Student: A lysine on a loop of the target meets two acidic side chains and a serine from the binder. The target is a bacterial VapC family toxin from a type II toxin-antitoxin system, and the binder is a 79-residue minibinder.

Target: MIRFFADTFYFIALLSKDDTAHEVALLYAQSAEVEIVTTSWVLAEVGNAFAEPPRRALFVKLLQQLKSAPRATVIPASQDLFDQGADLYSRRHDKEWSLTDCISFVVMERNGSEEALTGDRHFTQAGFKALLLA

Starting design: SRFERILKLLRRILRELRRFIESGSDDEREGRSLRHRAFVFAASLAKEAPDSPEFNALLAAIRAEDEAAIERRVNALLS

Predicted starting complex, target first:
């Protein structure tokens, strides 16, 4: 089992057939060798991106699949994670990292994760490997 | 086809892995990441073509963390 952190970028690519990263995202999603970790905040961003009908159904299906997926872990929202992410956000005056990014970085550091399913260069800036960079 | 698309992805990552090995880099995070991605892509190809000893040999070399065997399998697949 190889464990990757799954960012908003990955889920958007997975759910959007026309996304340039769709095929690679699907490859990771179908791999028996891959386990993913994500957060409720990441999923909130995905849900917001798919709010407009008929796309809402795609996100609802994703949530159902994640609940039954043995190779997927969704870290629940907690005040501790929010506070630690907000602290990182506050300290990095020099970065454009979203609060969701900062929470994701806290999770990755706590879990010893080095690799993220994302094409977002912010993950590279934070010292992680972004696996979906073109 | 799906097989051809995964093959192209594998070839790209194998080229990066070869360059990494040849560079003598001590960036262990980069090395692990390249090997992880090569493993995932090779496993996907082996699933599509189950009698493909070349992909199985690469998978075995990566699991064993055998750098010399990885290099031989990468070179063979890219030749």
């Amino acid at each position: 089992m190889i464990r990757f952190f799954a960012d908003t970028f990955y889920f958007i690519a997975l759910l959007s057939k026309d996304d340039t990263a769709h095929e690679v995202a699907l490859l990771y999603a179908q791999s028996a060798e891959v386990e993913i970790v994500t957060t409720s905040w990441v999923l909130a961003e995905v849900g917001n991106a798919f709010a407009e009908p008929p796309r809402r159904a795609l996100f609802v299906k994703l949530l159902q699949q994640l609940k039954s997926a043995p190779r997927a872990t969704v870290i629940p929202a907690s005040q501790d994670l929010f506070d630690q992410g907000a602290d990182l956000y506050s300290r990095r005056h020099d970065k454009e990292w979203s609060l969701t990014d900062c929470i994701s970085f806290v999770v990755m550091e706590r879990n010893g994760s080095e690799e993220a399913l994302t094409g977002d260069r912010h993950f590279t800036q934070a010292g992680f490997k972004a696996l979906l960079l073109a | 086809s799906r097989f051809e698309r995964i093959l192209k992805l594998l070839r790209r990552i194998l080229r990066e892995l070869r360059r990494f090995i040849e560079s003598g880099s001590d960036d262990e995070r980069e090395g692990r990441s390249l090997r992880h991605r090569a493993f995932v892509f090779a496993a996907s190809l082996a699933k599509e073509a189950p009698d493909s000893p070349e992909f199985n040999a690469l998978l075995a070399a990566i699991r064993a963390e055998d750098e010399a065997a990885i290099e031989r399998r990468v070179n063979a697949l890219l030749s």

Tutor: That is the target's Lys129, which sits near Glu114 and Glu115. The binder's first two helices cover this charged patch and a target helix carrying Leu27 and Tyr28. All structures and binding effects here are computed, not measured.

Student: In the binder's second helix, Glu30 packs against Lys129 and forms a salt bridge with it. Is E30D predicted to be an improvement or a regression?

Tutor: A large regression, with no reliable placement on the target. Aspartate keeps the charge but is one carbon shorter, so it may not reach the lysine well.

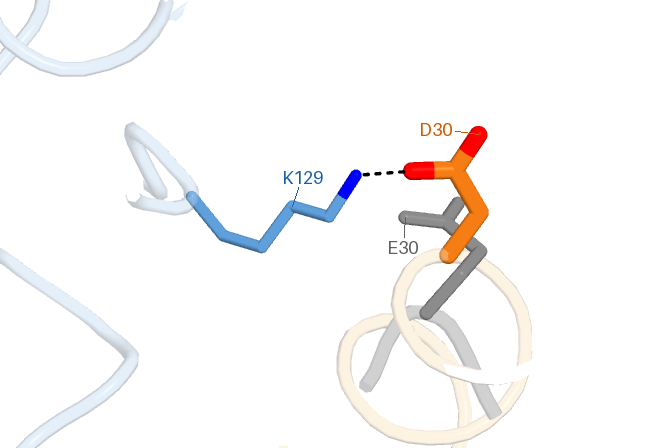
E30D beside Lys129, with the old side chain gray, the new one orange and target residues blue. Dashes in these pictures mark polar contacts in a single prediction; the text counts only contacts that most of the models share.

Student: Its neighbor Arg29 lies against the target's Glu114, pairs with its charge and hydrogen-bonds to the Gly127 backbone. Would R29W bind any differently?

Tutor: Yes, far more weakly in the prediction, and its pose is uncertain. Tryptophan gives up the salt bridge, and its rigid rings may be too bulky beside these loops.

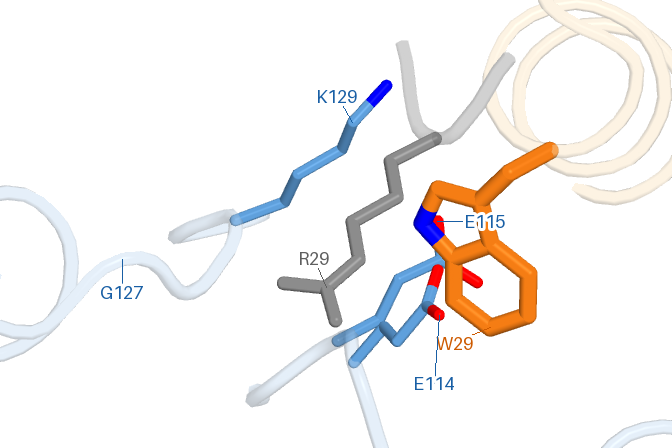
R29W with target residues Glu114, Glu115, Gly127 and Lys129.

Student: Further along that helix, Phe41 rests on the target's Leu27 and Tyr28. Should I expect F41A to leave binding intact or change it?

Tutor: Expect a large change for the worse. No dependable pose emerges, and a methyl group probably leaves bare the hydrophobic surface that the ring covers.

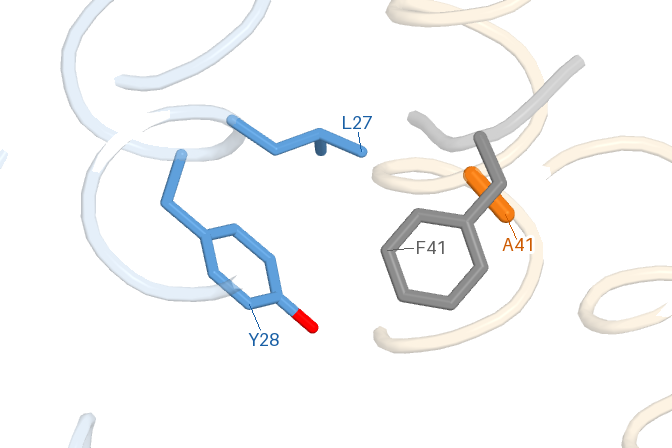
F41A overlaid on the earlier pose, with target Leu27 and Tyr28.

Student: Does R29F improve predicted binding, with a single ring replacing the arginine that contacts Glu114 and Gly127?

Tutor: No, it makes it much worse, and the placement is unresolved. Like tryptophan, phenylalanine may be too broad and stiff here.

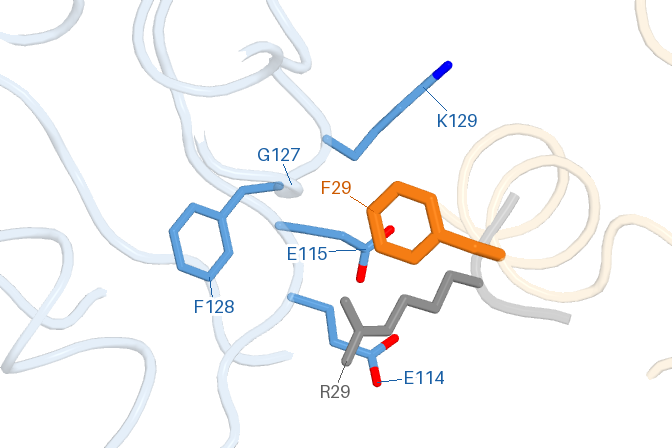
R29F with target Glu114, Glu115 and Gly127 through Lys129.

Student: The binder's Arg32, also in the second helix, makes another salt bridge to Glu114. Is R32L predicted to be a step forward?

Tutor: No, a long step backward, without a trustworthy pose. Leucine cannot pair with a carboxylate, which suggests that this charge pair matters.

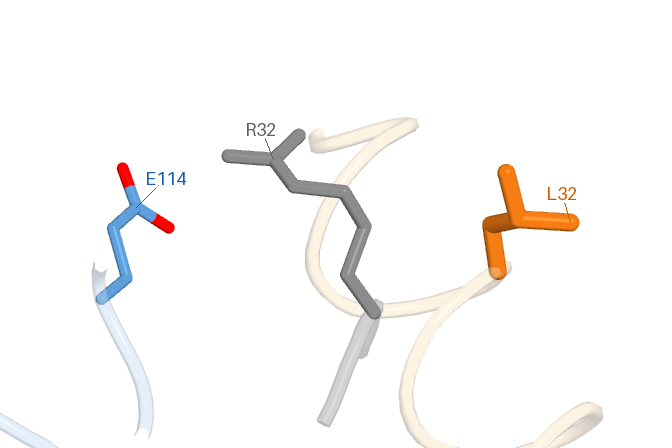
R32L near the target's Glu114.

Student: R29L puts leucine in place of the arginine touching Glu114 and Gly127. Is that an improvement or a regression?

Tutor: A predicted improvement, and this mutant becomes the working design. Leu29 packs against Glu114 and Lys129, while the binder's Glu30 stops packing on that lysine but keeps its salt bridge. Charged side chains have hydrocarbon stems, and leucine may fit those well enough to outweigh arginine's lost polar bonds.

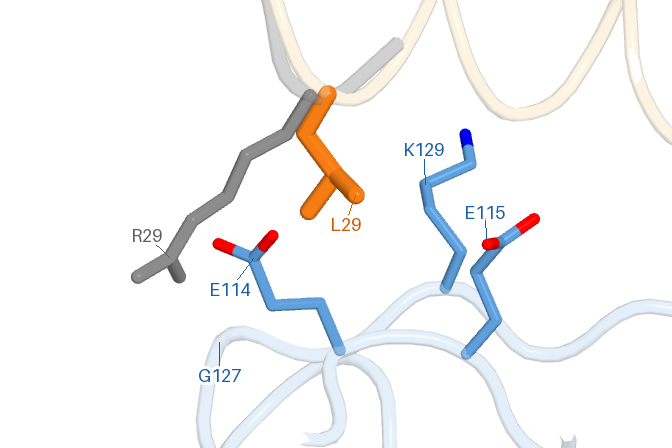
R29L with target Glu114, Glu115, Gly127 and Lys129.

Student: In the first helix of this working design, Leu9 only grazes the target's Val24. Would L9H bind any differently?

Tutor: No, essentially the same by prediction, so Leu9 stays. His9 packs against Val24 and Tyr28 and hydrogen-bonds to the tyrosine, but the binder shifts. Its Arg2 trades a hydrogen bond to Gln30 for packing on Glu23, and its Glu16 pairs with Lys129. Meanwhile Leu29 loses both contacts, and the binder's Asp27 approaches the like-charged Glu114. Gains and losses seem to cancel.

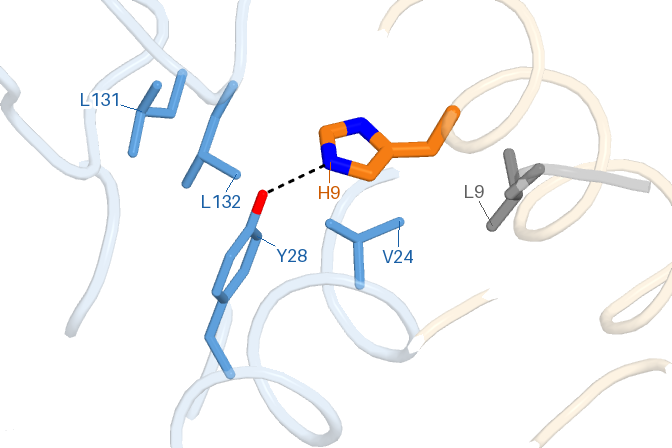
L9H with target Val24, Tyr28, Leu131 and Leu132.

Student: Glu30 still has its salt bridge to Lys129. Should I expect E30Q to leave binding intact?

Tutor: No, expect it to be much worse. Gln30 hardly reaches the lysine, and the binder's Phe39 loses its packing on Ile2. Glutamine has glutamate's length without its charge, so length alone appears insufficient.

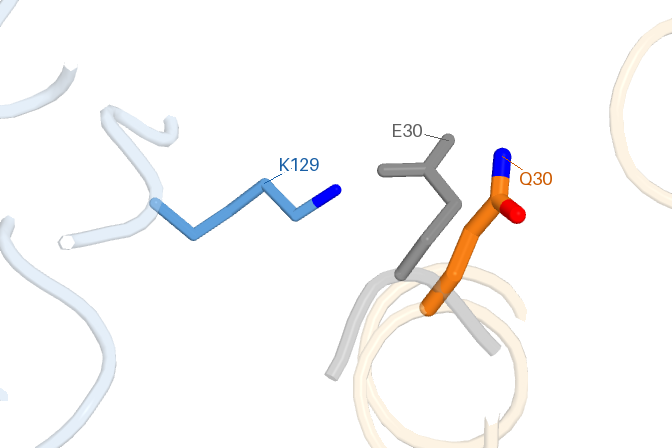
E30Q beside the target's Lys129.

Student: Leu29 sits against Glu114 and Lys129. Does L29P improve binding?

Tutor: No, predicted binding is far worse, with no credible pose. Proline lacks a backbone amide hydrogen and has little reach, so it may distort the helix while giving up the packing.

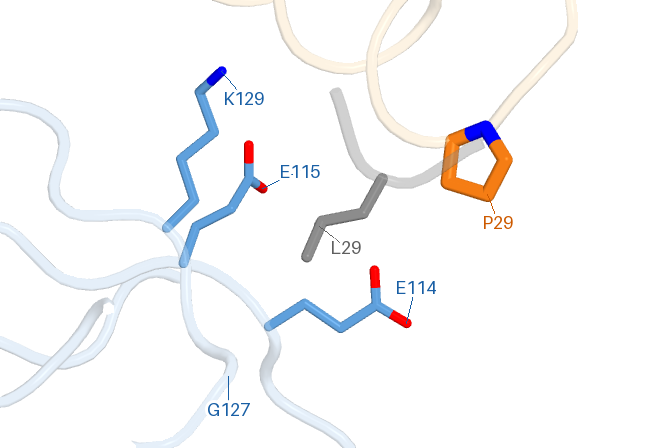
L29P with target Glu114, Glu115, Gly127 and Lys129.

Student: Arg37, in the second helix, leans on the target's Leu131. Is R37V predicted to improve on the working design?

Tutor: Yes, an improvement, and it is carried forward alongside R29L. Val37 only brushes Tyr28 and Leu131, so the contacts don't explain the gain. Possibly it helps to remove a long, charged side chain from hydrophobic surroundings.

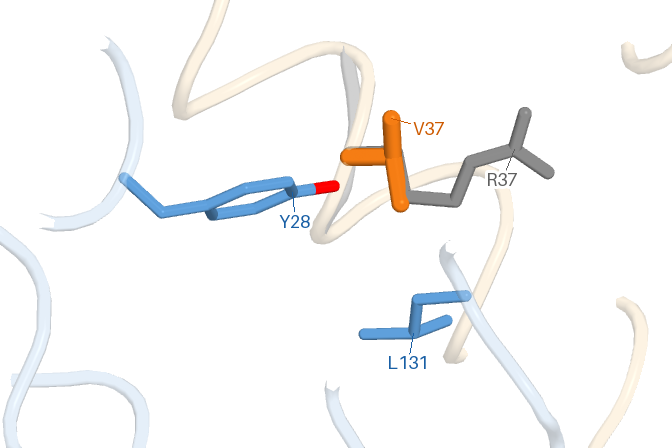
R37V with target Tyr28 and Leu131.

Student: Nearby, the binder's Phe39 packs against the target's Ile2 and Glu33. Is F39R an improvement or a regression?

Tutor: A severe predicted regression, leaving the pose in doubt. Arginine could in principle pair with Glu33, but covering Ile2 with a nonpolar ring is probably worth more.

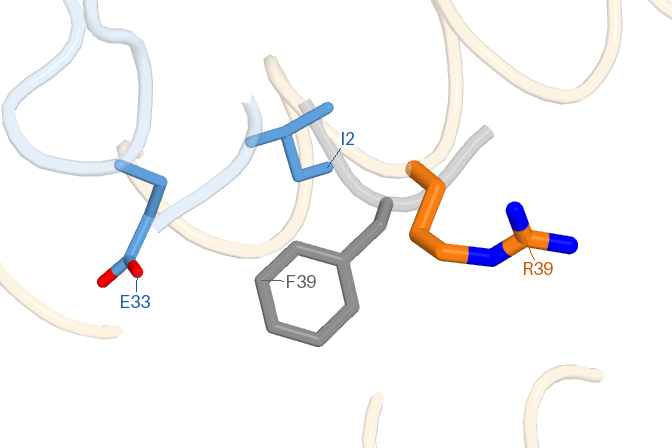
F39R with target Ile2 and Glu33.

Student: At the start of the first helix, Arg2 hydrogen-bonds to the target's Gln30. Would R2Y bind any differently?

Tutor: Yes, much more weakly as modelled, and no pose is convincing. Tyrosine can hydrogen-bond too, but its stiff ring may not bring the hydroxyl where flexible arginine reaches.

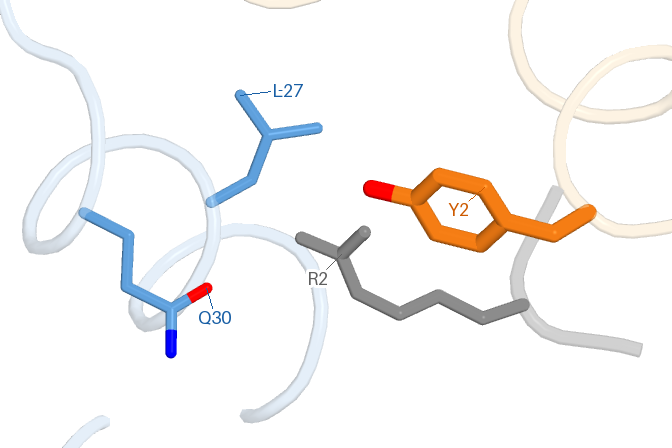
R2Y overlaid on the earlier pose, with target Leu27 and Gln30.

Student: With Leu29 and Val37 in place, Glu30 still pairs with Lys129. Should I expect E30D to preserve binding in this setting, or change it?

Tutor: Expect another large change for the worse, again with uncertain placement. Together with the glutamine mutant, this suggests the position needs both charge and reach.

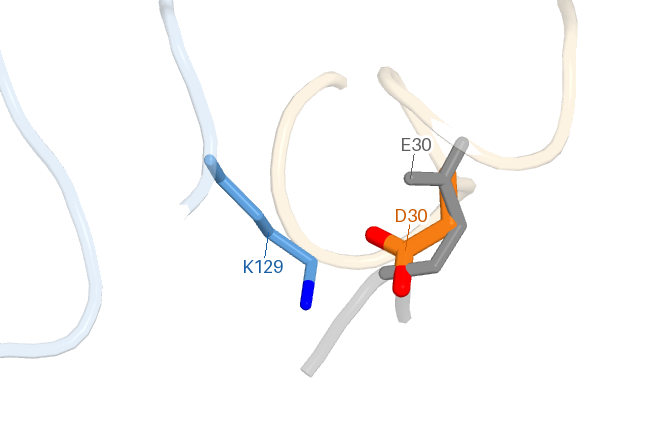
E30D in the working design, beside the target's Lys129.

Student: Arg12, in the first helix, has only a glancing contact with the target's Ala134. Does R12I improve binding?

Tutor: No, the prediction is far worse and offers no reliable pose. So slight a contact doesn't account for that. Isoleucine's lower helix propensity or the lost charge might contribute.

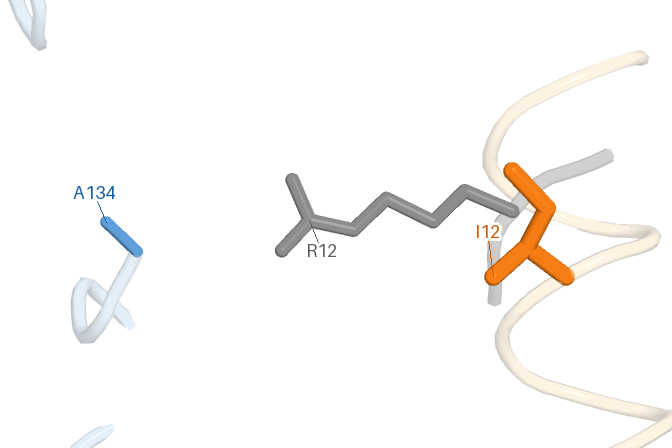
R12I overlaid on the earlier pose, with target Ala134.

Student: Ile6, in the same helix, packs against the target's Leu27. Is I6V predicted to be a step forward?

Tutor: No, a big step backward, and the binder has no clear placement. Valine is just one carbon smaller, but that carbon may be what reaches Leu27.

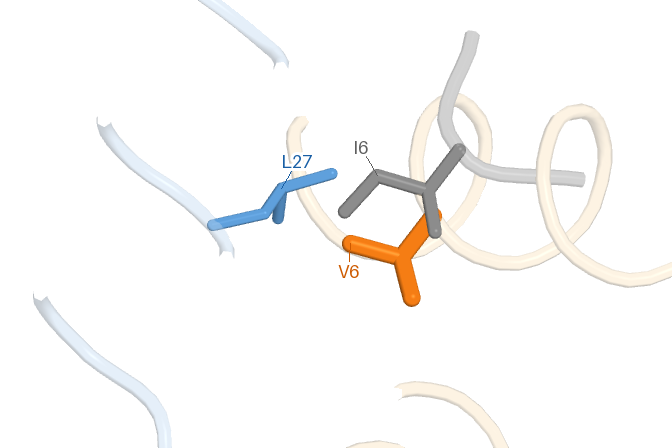
I6V beside the target's Leu27.

Student: In the second helix, Ser33 hydrogen-bonds to Glu115 and fits against both it and Lys129. Is S33K an improvement or a regression?

Tutor: A large predicted regression, with no settled pose. Although lysine complements Glu115, it probably crowds this spot and brings positive charge close to Lys129.

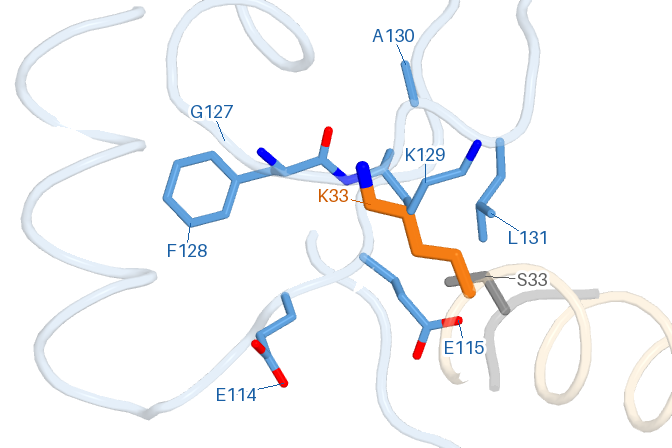
S33K overlaid on the earlier pose, with target Glu114, Glu115 and Gly127 through Leu131.

Student: F41Y adds a hydroxyl to the binder ring resting on Leu27 and Tyr28. Would it bind any differently?

Tutor: Yes, it is predicted to bind far more weakly, and its position is doubtful. The hydroxyl may clash or be buried without a partner. Given the alanine result, this spot seems to favor a large, wholly nonpolar side chain.

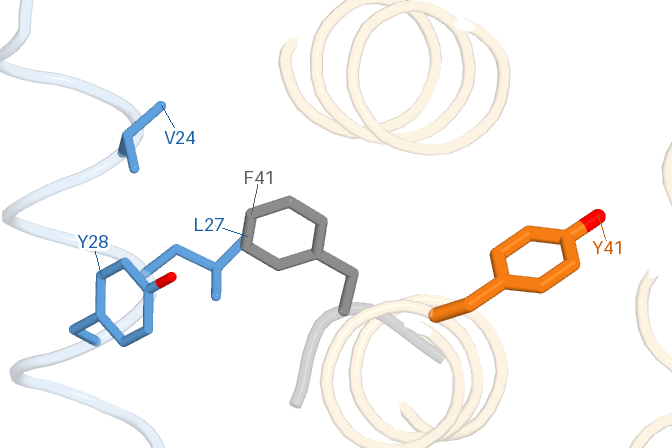
F41Y overlaid on the earlier pose, with target Val24, Leu27 and Tyr28.

Student: Should I expect L29F to leave binding intact, replacing the leucine that packs on Glu114 and Lys129?

Tutor: No, expect a steep decline, with no dependable pose. As with the earlier aromatic mutants here, shape appears to matter more than hydrophobicity alone.

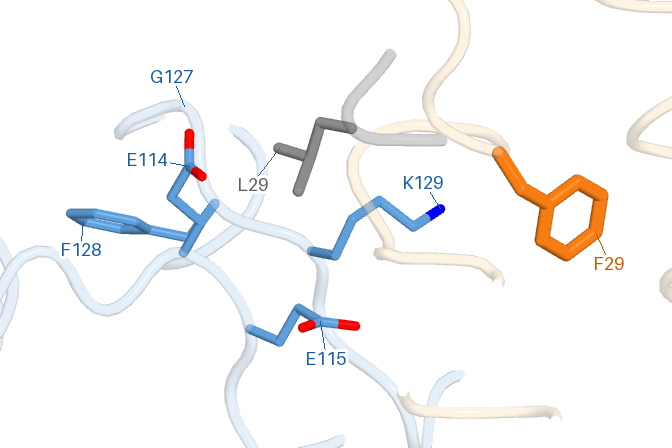
L29F overlaid on the earlier pose, with target Glu114, Glu115 and Gly127 through Lys129.

Student: Ser44, in the second helix, just skims the target's Leu27. Does S44N improve binding?

Tutor: No, computed binding is much worse, and the placement is unclear. The faint contact explains little, though a larger polar group may crowd the leucine.

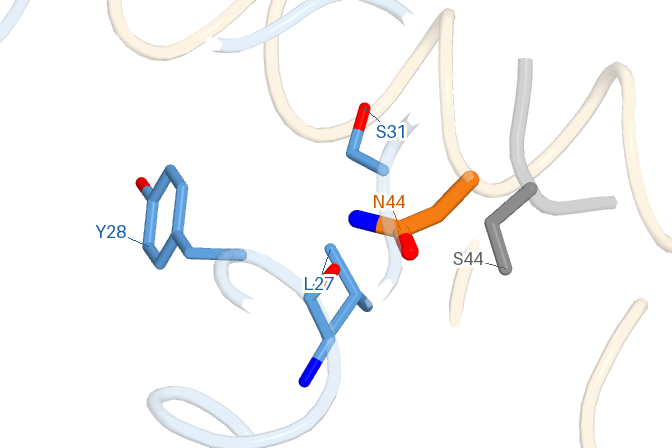
S44N overlaid on the earlier pose, with target Leu27, Tyr28 and Ser31.

Student: Which design comes out best overall?

Tutor: The one carrying R29L and R37V. It has a confidently modelled interface and is predicted to bind far better than the start.

Final design: SRFERILKLLRRILRELRRFIESGSDDELEGRSLRHVAFVFAASLAKEAPDSPEFNALLAAIRAEDEAAIERRVNALLS

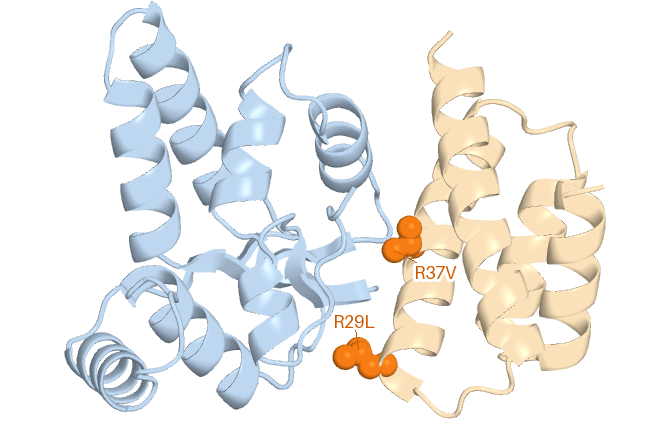
The final complex, with the target pale blue, the binder pale orange and the changed side chains as orange spheres.

Student: So what does this target want from a binder?

Tutor: On the hydrophobic side, the predictions favor Ile6 and Phe41 against the target's Leu27, with Phe41 also on Tyr28, and Phe39 over Ile2. The binder's Val40 adds packing on Tyr28 and Val34, and its His36 contacts Ile2, Phe4 and Glu115, though neither is varied here.

At the charged patch, they favor a full-length glutamate at binder position 30 for Lys129, arginine at 32 for Glu114, and a small serine at 33 for Glu115. Leucine is preferred to arginine at 29, and valine to arginine at 37. In the first helix, they favor keeping Arg2 for the target's Gln30, while position 9 accepts leucine or histidine.

They disfavor aromatics or proline at 29, a shortened or neutralized Glu30, smaller side chains at 6 and 41, and added polarity at 39 or 41. Even lightly touching residues such as Arg12 and Ser44 call for care, since the replacements tried there carry a heavy predicted cost.